Mutations in an antibody Fv modeled against a peptidase inhibitor I78 family protein

The target was a peptidase inhibitor I78 family protein from Halomonadaceae, possibly a single domain of it: MPDSNPPHEPAPKPPQVDESEDACGARHVQDRIGRDYDEALGESIQRESGAATLRVIRPGHAYTMEYRGDRINVHIDEGDTITDIGCG

The starting Fv, with heavy (HC) and light (LC) chains each numbered sequentially, was: VH: DVQLQQSGAELVRPGASVKLSCKASGYYVTGRYLHWVKQTPVHGLEWIGAIIMVKDKTAYSQKFKGKATKTADKSSSTAYMELRSLTSEDSAVYYCTIISFYLGPKVYWGQGTLVTVSS VL: DIVMTQSPKSMSMSVGERVTLSCKASENIGEMLSWYQQKPEQSPKLLIYGASRRATGVPDRFTGSGSATDFTLTLSSVQAEDLADYYCGQIIGHPYTFGAGTKLELK

In silico complex, binder last:
């Protein structure tokens, strides 16, 4: 039996964004946040976003923070959970 | 955008426990780390730990293991932190925060919860 | 844990002066360094990320620089609204750690 009031937090959709602010297409793949990263998922993320390159941001690694608008960064934690996806 | 609403100020006795809450709103907040930060005049900002609500996955600073327990209710996008065996050293402002790299780096902070441990 | 050391602890200055704040990490963190501004009765606010990139809405007078272990935040011409506490923090990995802060006050 459904509850009288469904949960307040439905599965969200990406907001409308200016393409110039999201050149790597991160808006198309935000639904991957929370999933376990593997190479196949990375290839799917790059393909569906349209990003020119993909970089995985791993904990404990030092990165330079130069911005590349056409590169999609997939942030993972120590257990390979995707925690964020953005251009850079 | 992401918003974080924290529970109200607490006045508690030494030895008691307190459970703080942080309700997150915005897209995909339950899959990101939600962090807890303690602030005192002496130590400034100290990271306590974090939780990914959708997986009930936690991380703790070694200093706060045993002191702080983090839980979540992903259906309401609310994170909780319980502080146990309170002492005057636990008097602080406690923040929840989410870091997002979507559309450029942003750091969202709750308004803070003041905990006062009165001897 | 990575220790973040800020200096000075406080600084008094006049509007229009150039100010440089220091943050040192106990080990190499690349450019994984953020600066935060906190005004009284407010939550911290992201000012600089990636050591040198301004967050949205941050005026050009704020400049971050450095890499590896030595970082600076420079205000080229301090304004009255810049009087606040400033913290650096590293996000290379858990536990995230912060400096103790620098208080910027008006003379």
């Amino acid at each position: 039996m459904p509850d009288s009031n469904p949960p307040h937090e439905p599965a969200p959709k990406p907001p409308q964004v200016d393409e110039s602010e999201d050149a790597c297409g991160a808006r198309h793949v935000q639904d991957r946040i929370g999933r376990d990263y593997d190479e196949a998922l990375g290839e799917s993320i790059q393909r569906e976003s349209g990003a020119a390159t993909l970089r995985v941001i791993r904990p404990g690694h030092a990165y330079t923070m130069e911005y590349r608008g056409d590169r999609i960064n997939v942030h993972i934690d120590e257990g390979d959970t995707i925690t964020d996806i953005g251009c850079g | 955008d992401v918003q974080l609403q924290q529970s109200g100020a607490e006045l508690v006795r030494p030895g008691a426990s307190v459970k703080l809450s942080c309700k997150a709103s915005g897209y995909y907040v339950t899959g990101r780390y939600l962090h807890w930060v303690k602030q005192t005049p002496v130590h400034g900002l100290e990271w306590i730990g974090a939780i990914i609500m959708v997986k009930d996955k936690t991380a703790y600073s070694q200093k706060f293991k045993g002191k702080a327990t983090k839980t979540a209710d992903k259906s309401s996008s609310t994170a909780y932190m319980e502080l146990r065996s309170l002492t005057s050293e636990d008097s602080a402002v406690y923040y929840c925060t989410i870091i997002s790299f979507y559309l450029g780096p942003k750091v969202y902070w709750g308004q803070g919860t003041l905990v006062t441990v009165s001897s | 844990d990575i220790v973040m050391t800020q200096s000075p602890k406080s600084m008094s200055m006049s509007v229009g002066e150039r100010v440089t704040l220091s943050c040192k990490a106990s080990e190499n963190i690349g450019e994984m360094l953020s600066w935060y501004q906190q005004k009284p009765e407010q939550s911290p606010k992201l000012l600089i990320y990636g050591a040198s990139r301004r967050a949205t809405g941050v005026p050009d007078r704020f400049t971050g620089s450095g890499s590896a272990t030595d970082f600076t935040l420079t205000l080229s011409s301090v304004q009255a609204e810049d009087l606040a506490d400033y913290y650096c923090g590293q996000i290379i990995g858990h536990p995230y750690t912060f400096g103790a802060g620098t208080k910027l006050e008006l003379k």

All structures and binding effects were computed, and none was tested experimentally.

The first step, HC Tyr102→Asp/LC Glu31→Pro, was strongly disfavored by the calculation relative to the starting design, the initial reference. In CDR-H3, Tyr102 had rested against target Ala26, Arg27 and Gln30, while Glu31 in CDR-L1 had hydrogen-bonded to the target Met65 backbone. The mutant could not be placed reliably, so losing the ring and constraining the LC loop both remained possible causes.

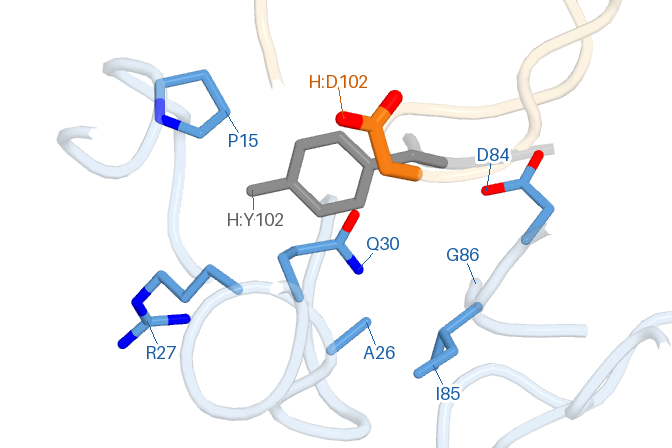
HC Tyr102→Asp near target Ala26, Arg27 and Gln30, with the old side chain gray, the new one orange and target residues blue. Each close-up shows one of several predicted models, with close polar atoms joined by dashes; the text follows the consensus of the predictions, so the two can differ.

LC Glu31→Trp/LC Gly50→Ile ranked level with the reference and was not kept. Trp31 gave up the hydrogen bond but still lay against target Met65, which Ile50 in CDR-L2 now also contacted. Added nonpolar packing may have offset the lost polar interaction.

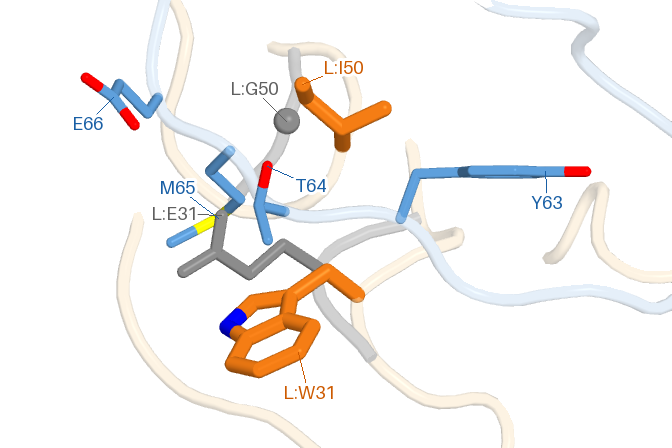
LC Glu31→Trp/LC Gly50→Ile beside target Tyr63 to Glu66.

HC Tyr102→Phe/LC Ile29→Val left predicted affinity essentially unchanged and was set aside. Phe102 preserved the contacts with target Ala26, Arg27 and Gln30 and also reached Pro15 and Val17, suggesting that the ring mattered more than its hydroxyl. Shortening LC Ile29 removed only a marginal contact with target Ala62.

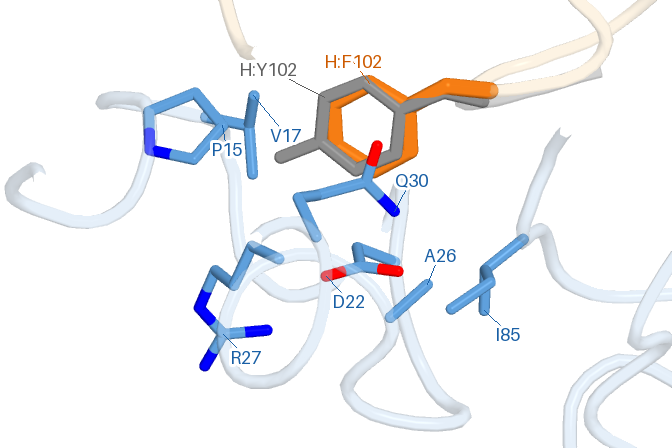
HC Tyr102→Phe among target Pro15, Val17, Ala26, Arg27 and Gln30.

For HC Ile99→Phe/LC Ile92→Phe, the calculation showed no preference, and the reference stood. HC residue 99 only grazed target Asp84 in either form. In CDR-L3, Phe92 reproduced the packing on target Gly60, His61 and Ala62 and the main-chain hydrogen bond to Gly60, so the larger ring apparently added little.

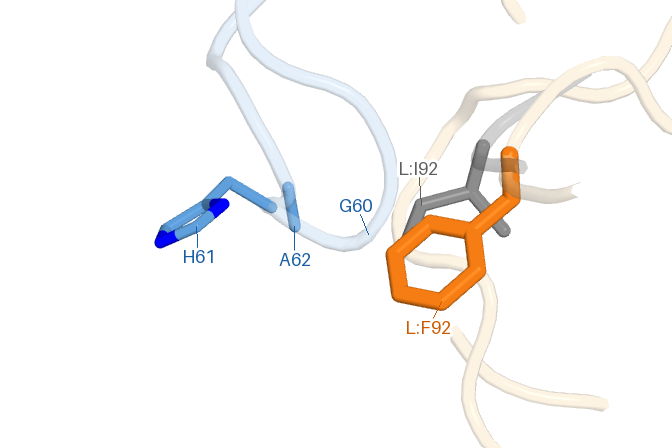
LC Ile92→Phe alongside target Gly60, His61 and Ala62.

HC Lys55→Thr/HC Leu103→Arg was predicted to be about neutral and was not adopted. In CDR-H2, Thr55 lost the lysine's salt bridge to target Asp36 and hydrogen bond to Thr81. Arg103 in CDR-H3 kept the contact with target Val17, left Asp22 and paired with Glu21. One ionic interaction may have replaced another.

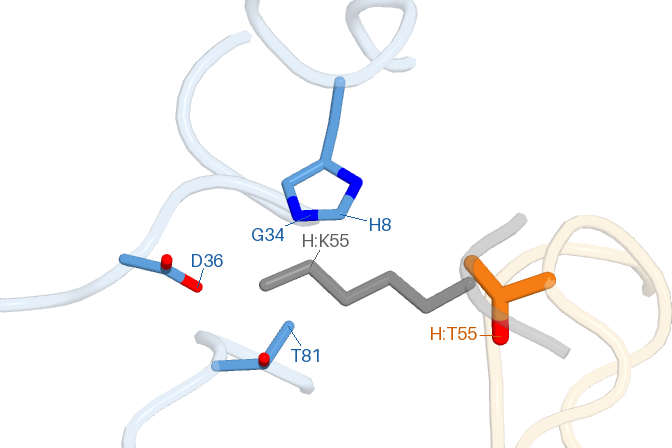
HC Lys55→Thr near target His8, Asp36 and Thr81.

A large loss was predicted for HC Arg32→Leu/HC Ser100→Pro, which was dropped. Arg32 in CDR-H1 had formed a salt bridge with target Asp84, hydrogen-bonded to Gln30 and lain against Ile33, whereas Ser100 had scarcely reached Asp84. No dependable complex emerged. Leucine could not replace the polar interactions, and proline may have distorted CDR-H3.

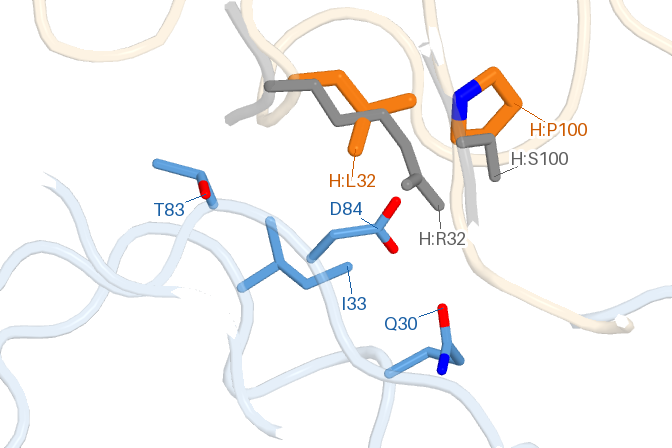
HC Arg32→Leu/HC Ser100→Pro with target Gln30, Ile33 and Asp84.

HC Lys55→Arg/HC Phe101→Trp was favored by the calculation and became the reference. Trp101 retained the packing on target His75 and Asp84 and its backbone hydrogen bond to Asp84, while the larger indole extended to Met65. Arg55 kept the hydrogen bond to target Thr81 and met His8, but lost the Asp36 salt bridge. HC Tyr27 also gained a hydrogen bond to the target Pro12 backbone. Broader coverage plausibly helped, although neither mutation was tried alone.

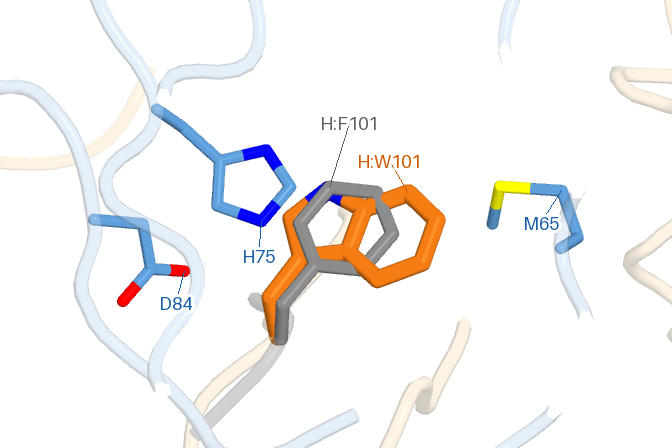
HC Phe101→Trp next to target Met65, His75 and Asp84.

LC Ile29→Val/LC Gly93→Thr ranked lower than this reference and was discarded. Val29 remained peripheral, and Thr93 only brushed target Pro59, Gly60 and Glu78. Because Val29 had appeared in a neutral pair, suspicion fell on replacing the flexible CDR-L3 glycine. HC Tyr27 lost its hold on target Pro12, but the local contacts offered no clear explanation.

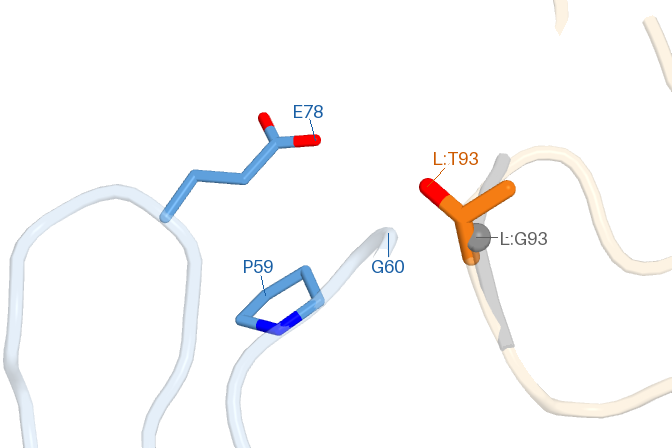
LC Gly93→Thr near target Pro59, Gly60 and Glu78.

LC Met32→Lys/LC Ile92→Gln was expected to reduce affinity and was not retained. Met32 in CDR-L1 had covered target Ala62, Tyr63 and Met65, whereas lysine instead hydrogen-bonded to the His61 backbone. Gln92 lost the main-chain bond to target Gly60, and the Fv shifted. Polar side chains seemed poorly suited to this largely nonpolar patch.

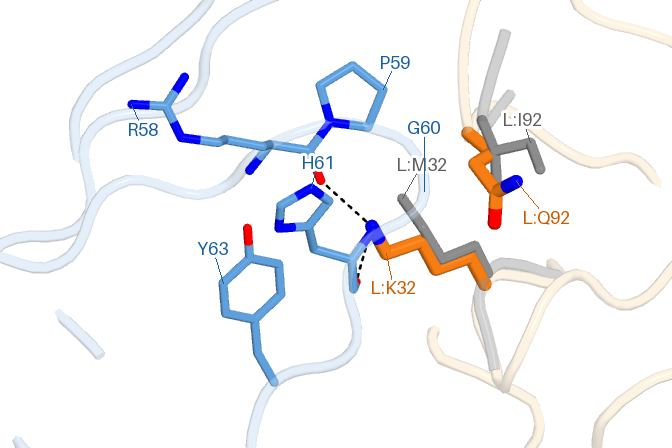
LC Met32→Lys/LC Ile92→Gln near target Arg58 to His61 and Tyr63, with the previous binder superposed on the new pose.

The calculation disfavored HC Gly31→Phe/LC Glu31→Arg, leaving the reference in place. Phe31 in CDR-H1 gained packing on target Ile33. LC Glu31, although close to the like-charged target Glu66, had hydrogen-bonded to the Tyr63 and Met65 backbones and packed on Thr64 and Met65. Arginine kept only a faint Met65 contact, so lost fit may have outweighed any relief of repulsion.

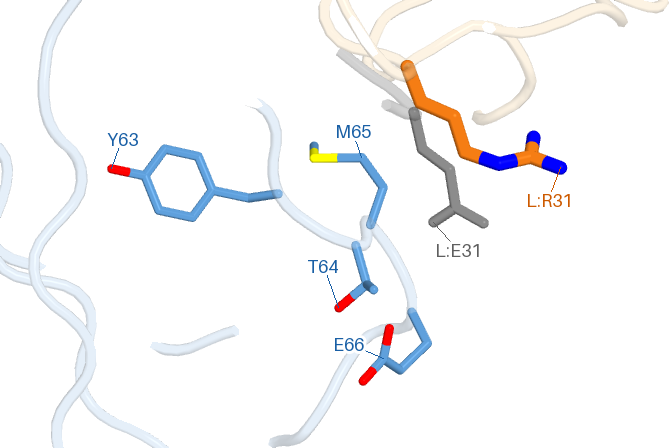
LC Glu31→Arg beside target Tyr63, Thr64, Met65 and Glu66.

HC Leu103→Gln/LC His94→Arg gave a predicted loss and was abandoned. Gln103 exchanged packing on target Asp22 for contact with Val17 and a hydrogen bond to Glu21. Arg94 in CDR-L3 formed a salt bridge with target Glu78, where histidine had made no stable contact. These additions did not explain the result, though HC Tyr27 lost its bond to target Pro12.

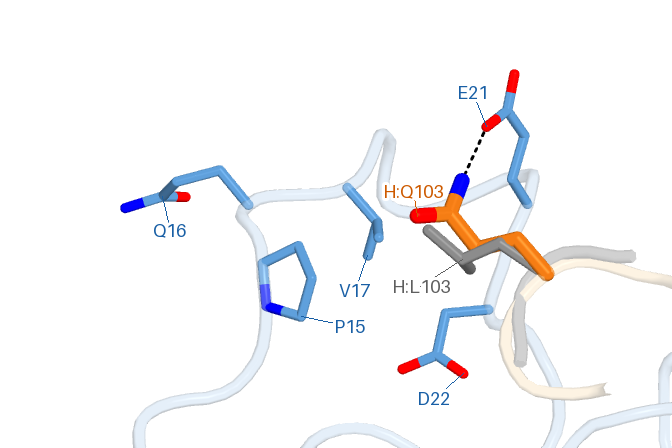
HC Leu103→Gln near target Val17, Glu21 and Asp22.

HC Val54→Glu/HC Tyr102→Arg ranked far lower and was rejected. Residue 54 in CDR-H2 stayed at the fringe, near target His8. Tyr102 had spanned target Pro14, Ala26, Arg27 and Gln30, but arginine held only Gln30. The flexible, charged chain was probably a poor substitute for a flat ring.

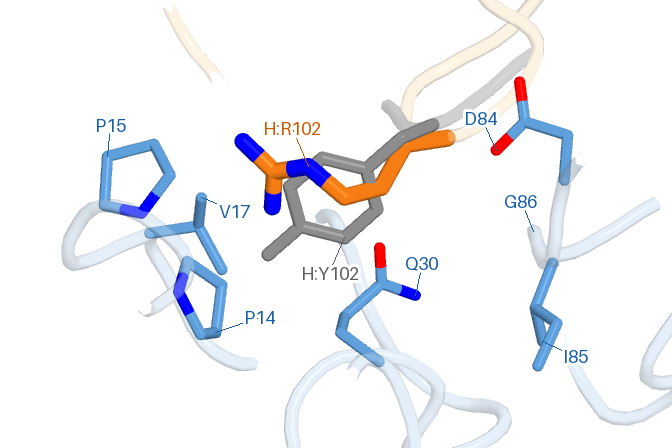
HC Tyr102→Arg with target Pro14, Pro15 and Gln30.

HC Lys57→Arg/LC Arg53→Asn was expected to enhance affinity and was carried forward as the reference. Arg57 in CDR-H2 preserved the salt bridge to target Asp77, a carboxylate well suited to a guanidinium partner. In CDR-L2, Asn53 traded packing on target Tyr67 for a hydrogen bond to the Met65 backbone. Either could have contributed, despite the loss of the bond between HC Arg55 and target Thr81.

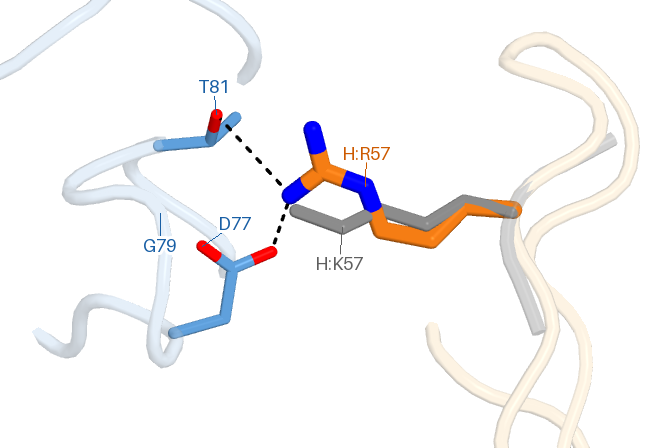
HC Lys57→Arg near target Asp77, Gly79 and Thr81.

With HC Tyr27→Ala/HC Tyr28→Leu, predicted affinity fell, and the pair was not kept. In CDR-H1, Tyr27 had lain along target Pro12 to Pro15, and Tyr28 against Ala11, Pro12 and Ile33. Ala27 made no lasting contact, and Leu28 packed only on target Gln30. Aromatic rings often stack well on prolines, which may account for the loss.

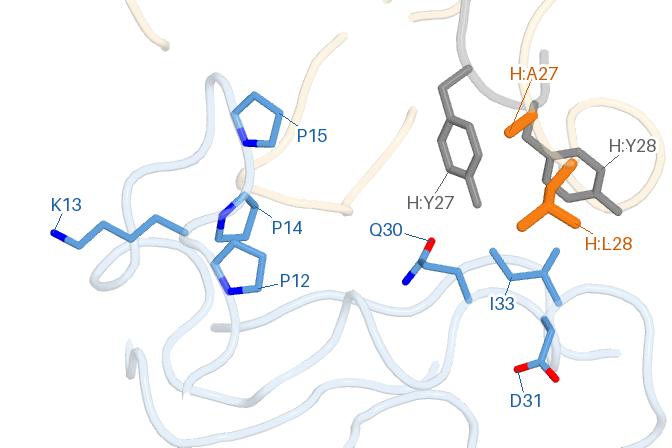
HC Tyr27→Ala/HC Tyr28→Leu beside target Pro12 to Pro15, Gln30 and Ile33.

HC Tyr102→Pro/LC Glu31→Lys was heavily disfavored by the calculation and went no further. The mutations removed both the ring against target Ala26, Arg27 and Gln30 and the glutamate bonded to the Met65 backbone. Without a reliable model of the complex, their effects could not be separated.

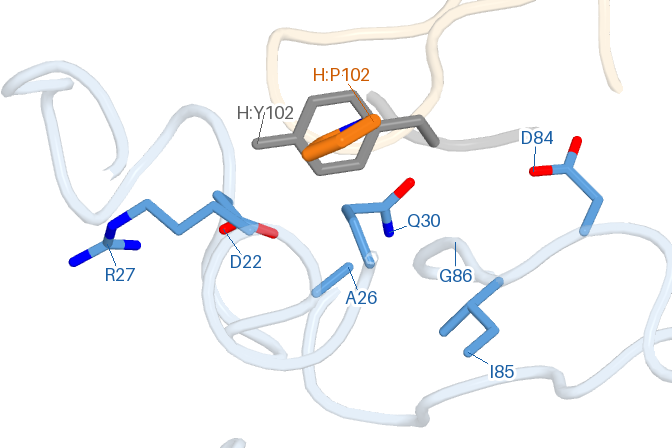
HC Tyr102→Pro near target Ala26, Arg27 and Gln30.

HC Gly31→Asp/HC Tyr102→Trp ranked below the reference, which was retained. Trp102 contacted the same target residues as tyrosine, and Asp31 packed on target Ile33, while HC Tyr27 lost contact with target Pro12. The preserved aromatic packing may explain why the decline was smaller than with nonaromatic replacements. As with phenylalanine, a side chain at HC position 31 accompanied a predicted loss.

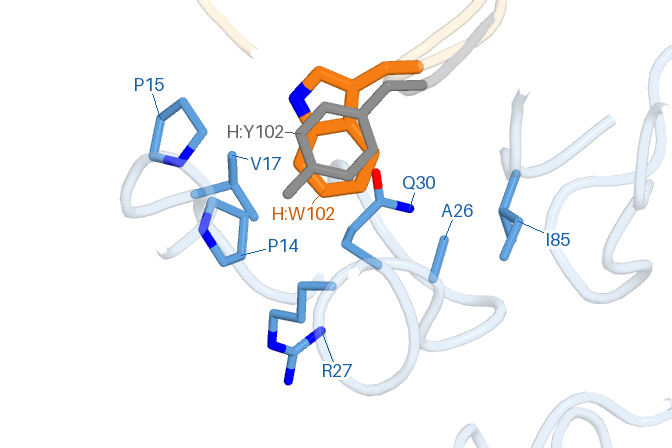
HC Tyr102→Trp among target Pro14, Ala26, Arg27 and Gln30.

HC Arg57→Phe/HC Tyr102→Leu produced a large predicted loss and was discarded. Phe57 made no stable contact, although HC Arg55 took over the salt bridge to target Asp77. Leu102 reached target Ala26 and Gln30 but not Pro14 or Arg27, suggesting that hydrophobicity alone could not replace the ring.

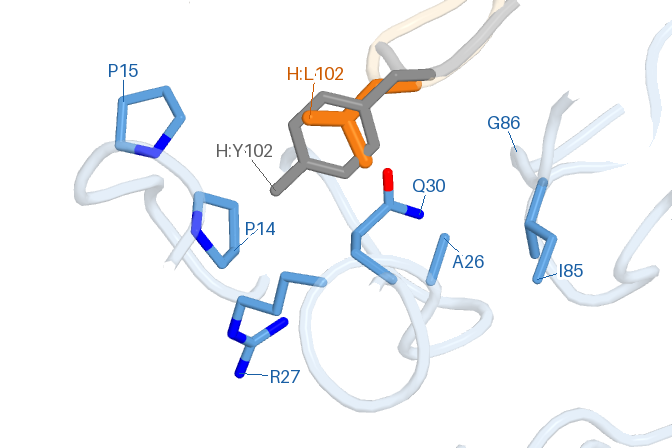
HC Tyr102→Leu with target Pro14, Ala26, Arg27 and Gln30.

HC Ser100→Asn/HC Pro105→Met gave a predicted gain and became the reference. Asn100, like serine, only grazed target Asp84, and residue 105 had no stable contact in either form. Elsewhere, HC Tyr27 gained a hydrogen bond to target Gln30, and HC Tyr33 gained one to target Asp77. The effect was presumably indirect, perhaps through the conformation of CDR-H3.

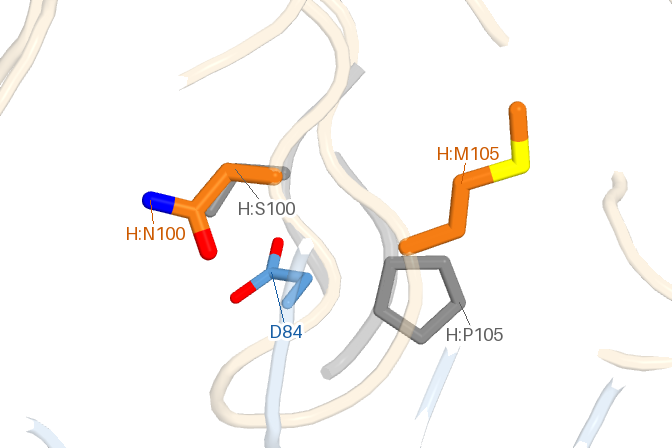
HC Ser100→Asn/HC Pro105→Met with target Asp84.

The best design combined HC Lys55→Arg/Lys57→Arg/Ser100→Asn/Phe101→Trp/Pro105→Met with LC Arg53→Asn. It ranked far above the start and had a confidently modeled interface. Its sequence was: VH: DVQLQQSGAELVRPGASVKLSCKASGYYVTGRYLHWVKQTPVHGLEWIGAIIMVRDRTAYSQKFKGKATKTADKSSSTAYMELRSLTSEDSAVYYCTIINWYLGMKVYWGQGTLVTVSS VL: DIVMTQSPKSMSMSVGERVTLSCKASENIGEMLSWYQQKPEQSPKLLIYGASNRATGVPDRFTGSGSATDFTLTLSSVQAEDLADYYCGQIIGHPYTFGAGTKLELK

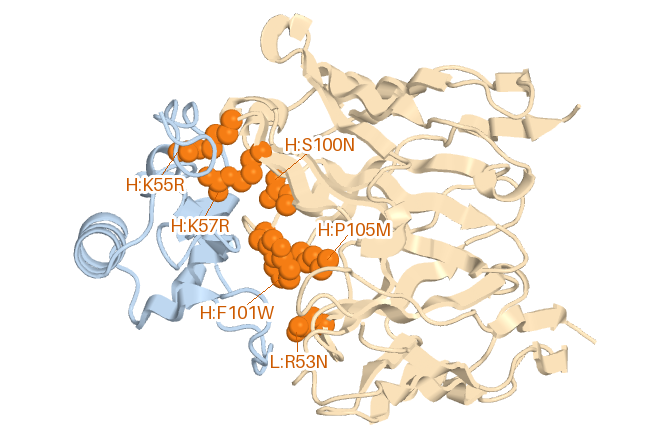
The final complex, with the target pale blue, the binder pale orange and side chains differing from the start shown as orange spheres.

Overall, the predictions favored an aromatic HC surface: tyrosine or phenylalanine at 102 against target Ala26, Arg27 and Gln30, tryptophan at 101 across target Met65, His75 and Asp84, and tyrosines at 27 and 28 along the target's proline-rich stretch. Around it, they favored HC Arg32 paired with target Asp84, HC Arg57 and Tyr33 with target Asp77, and HC Arg55 near target His8 and Thr81. On the LC, the preferred arrangement had nonpolar residues at 32 and 92 against target Gly60 to Met65, with Glu31 and Asn53 bonded to the target backbone.

Subject to the caveat that every mutation was tried in a pair, the calculations argued against nonaromatic residues at HC 102, proline at HC 100, basic residues or proline at LC 31, polar residues at LC 32 and 92, and replacing the glycines at HC 31 and LC 93. New salt bridges to target Glu21 or Glu78 came with no predicted gain.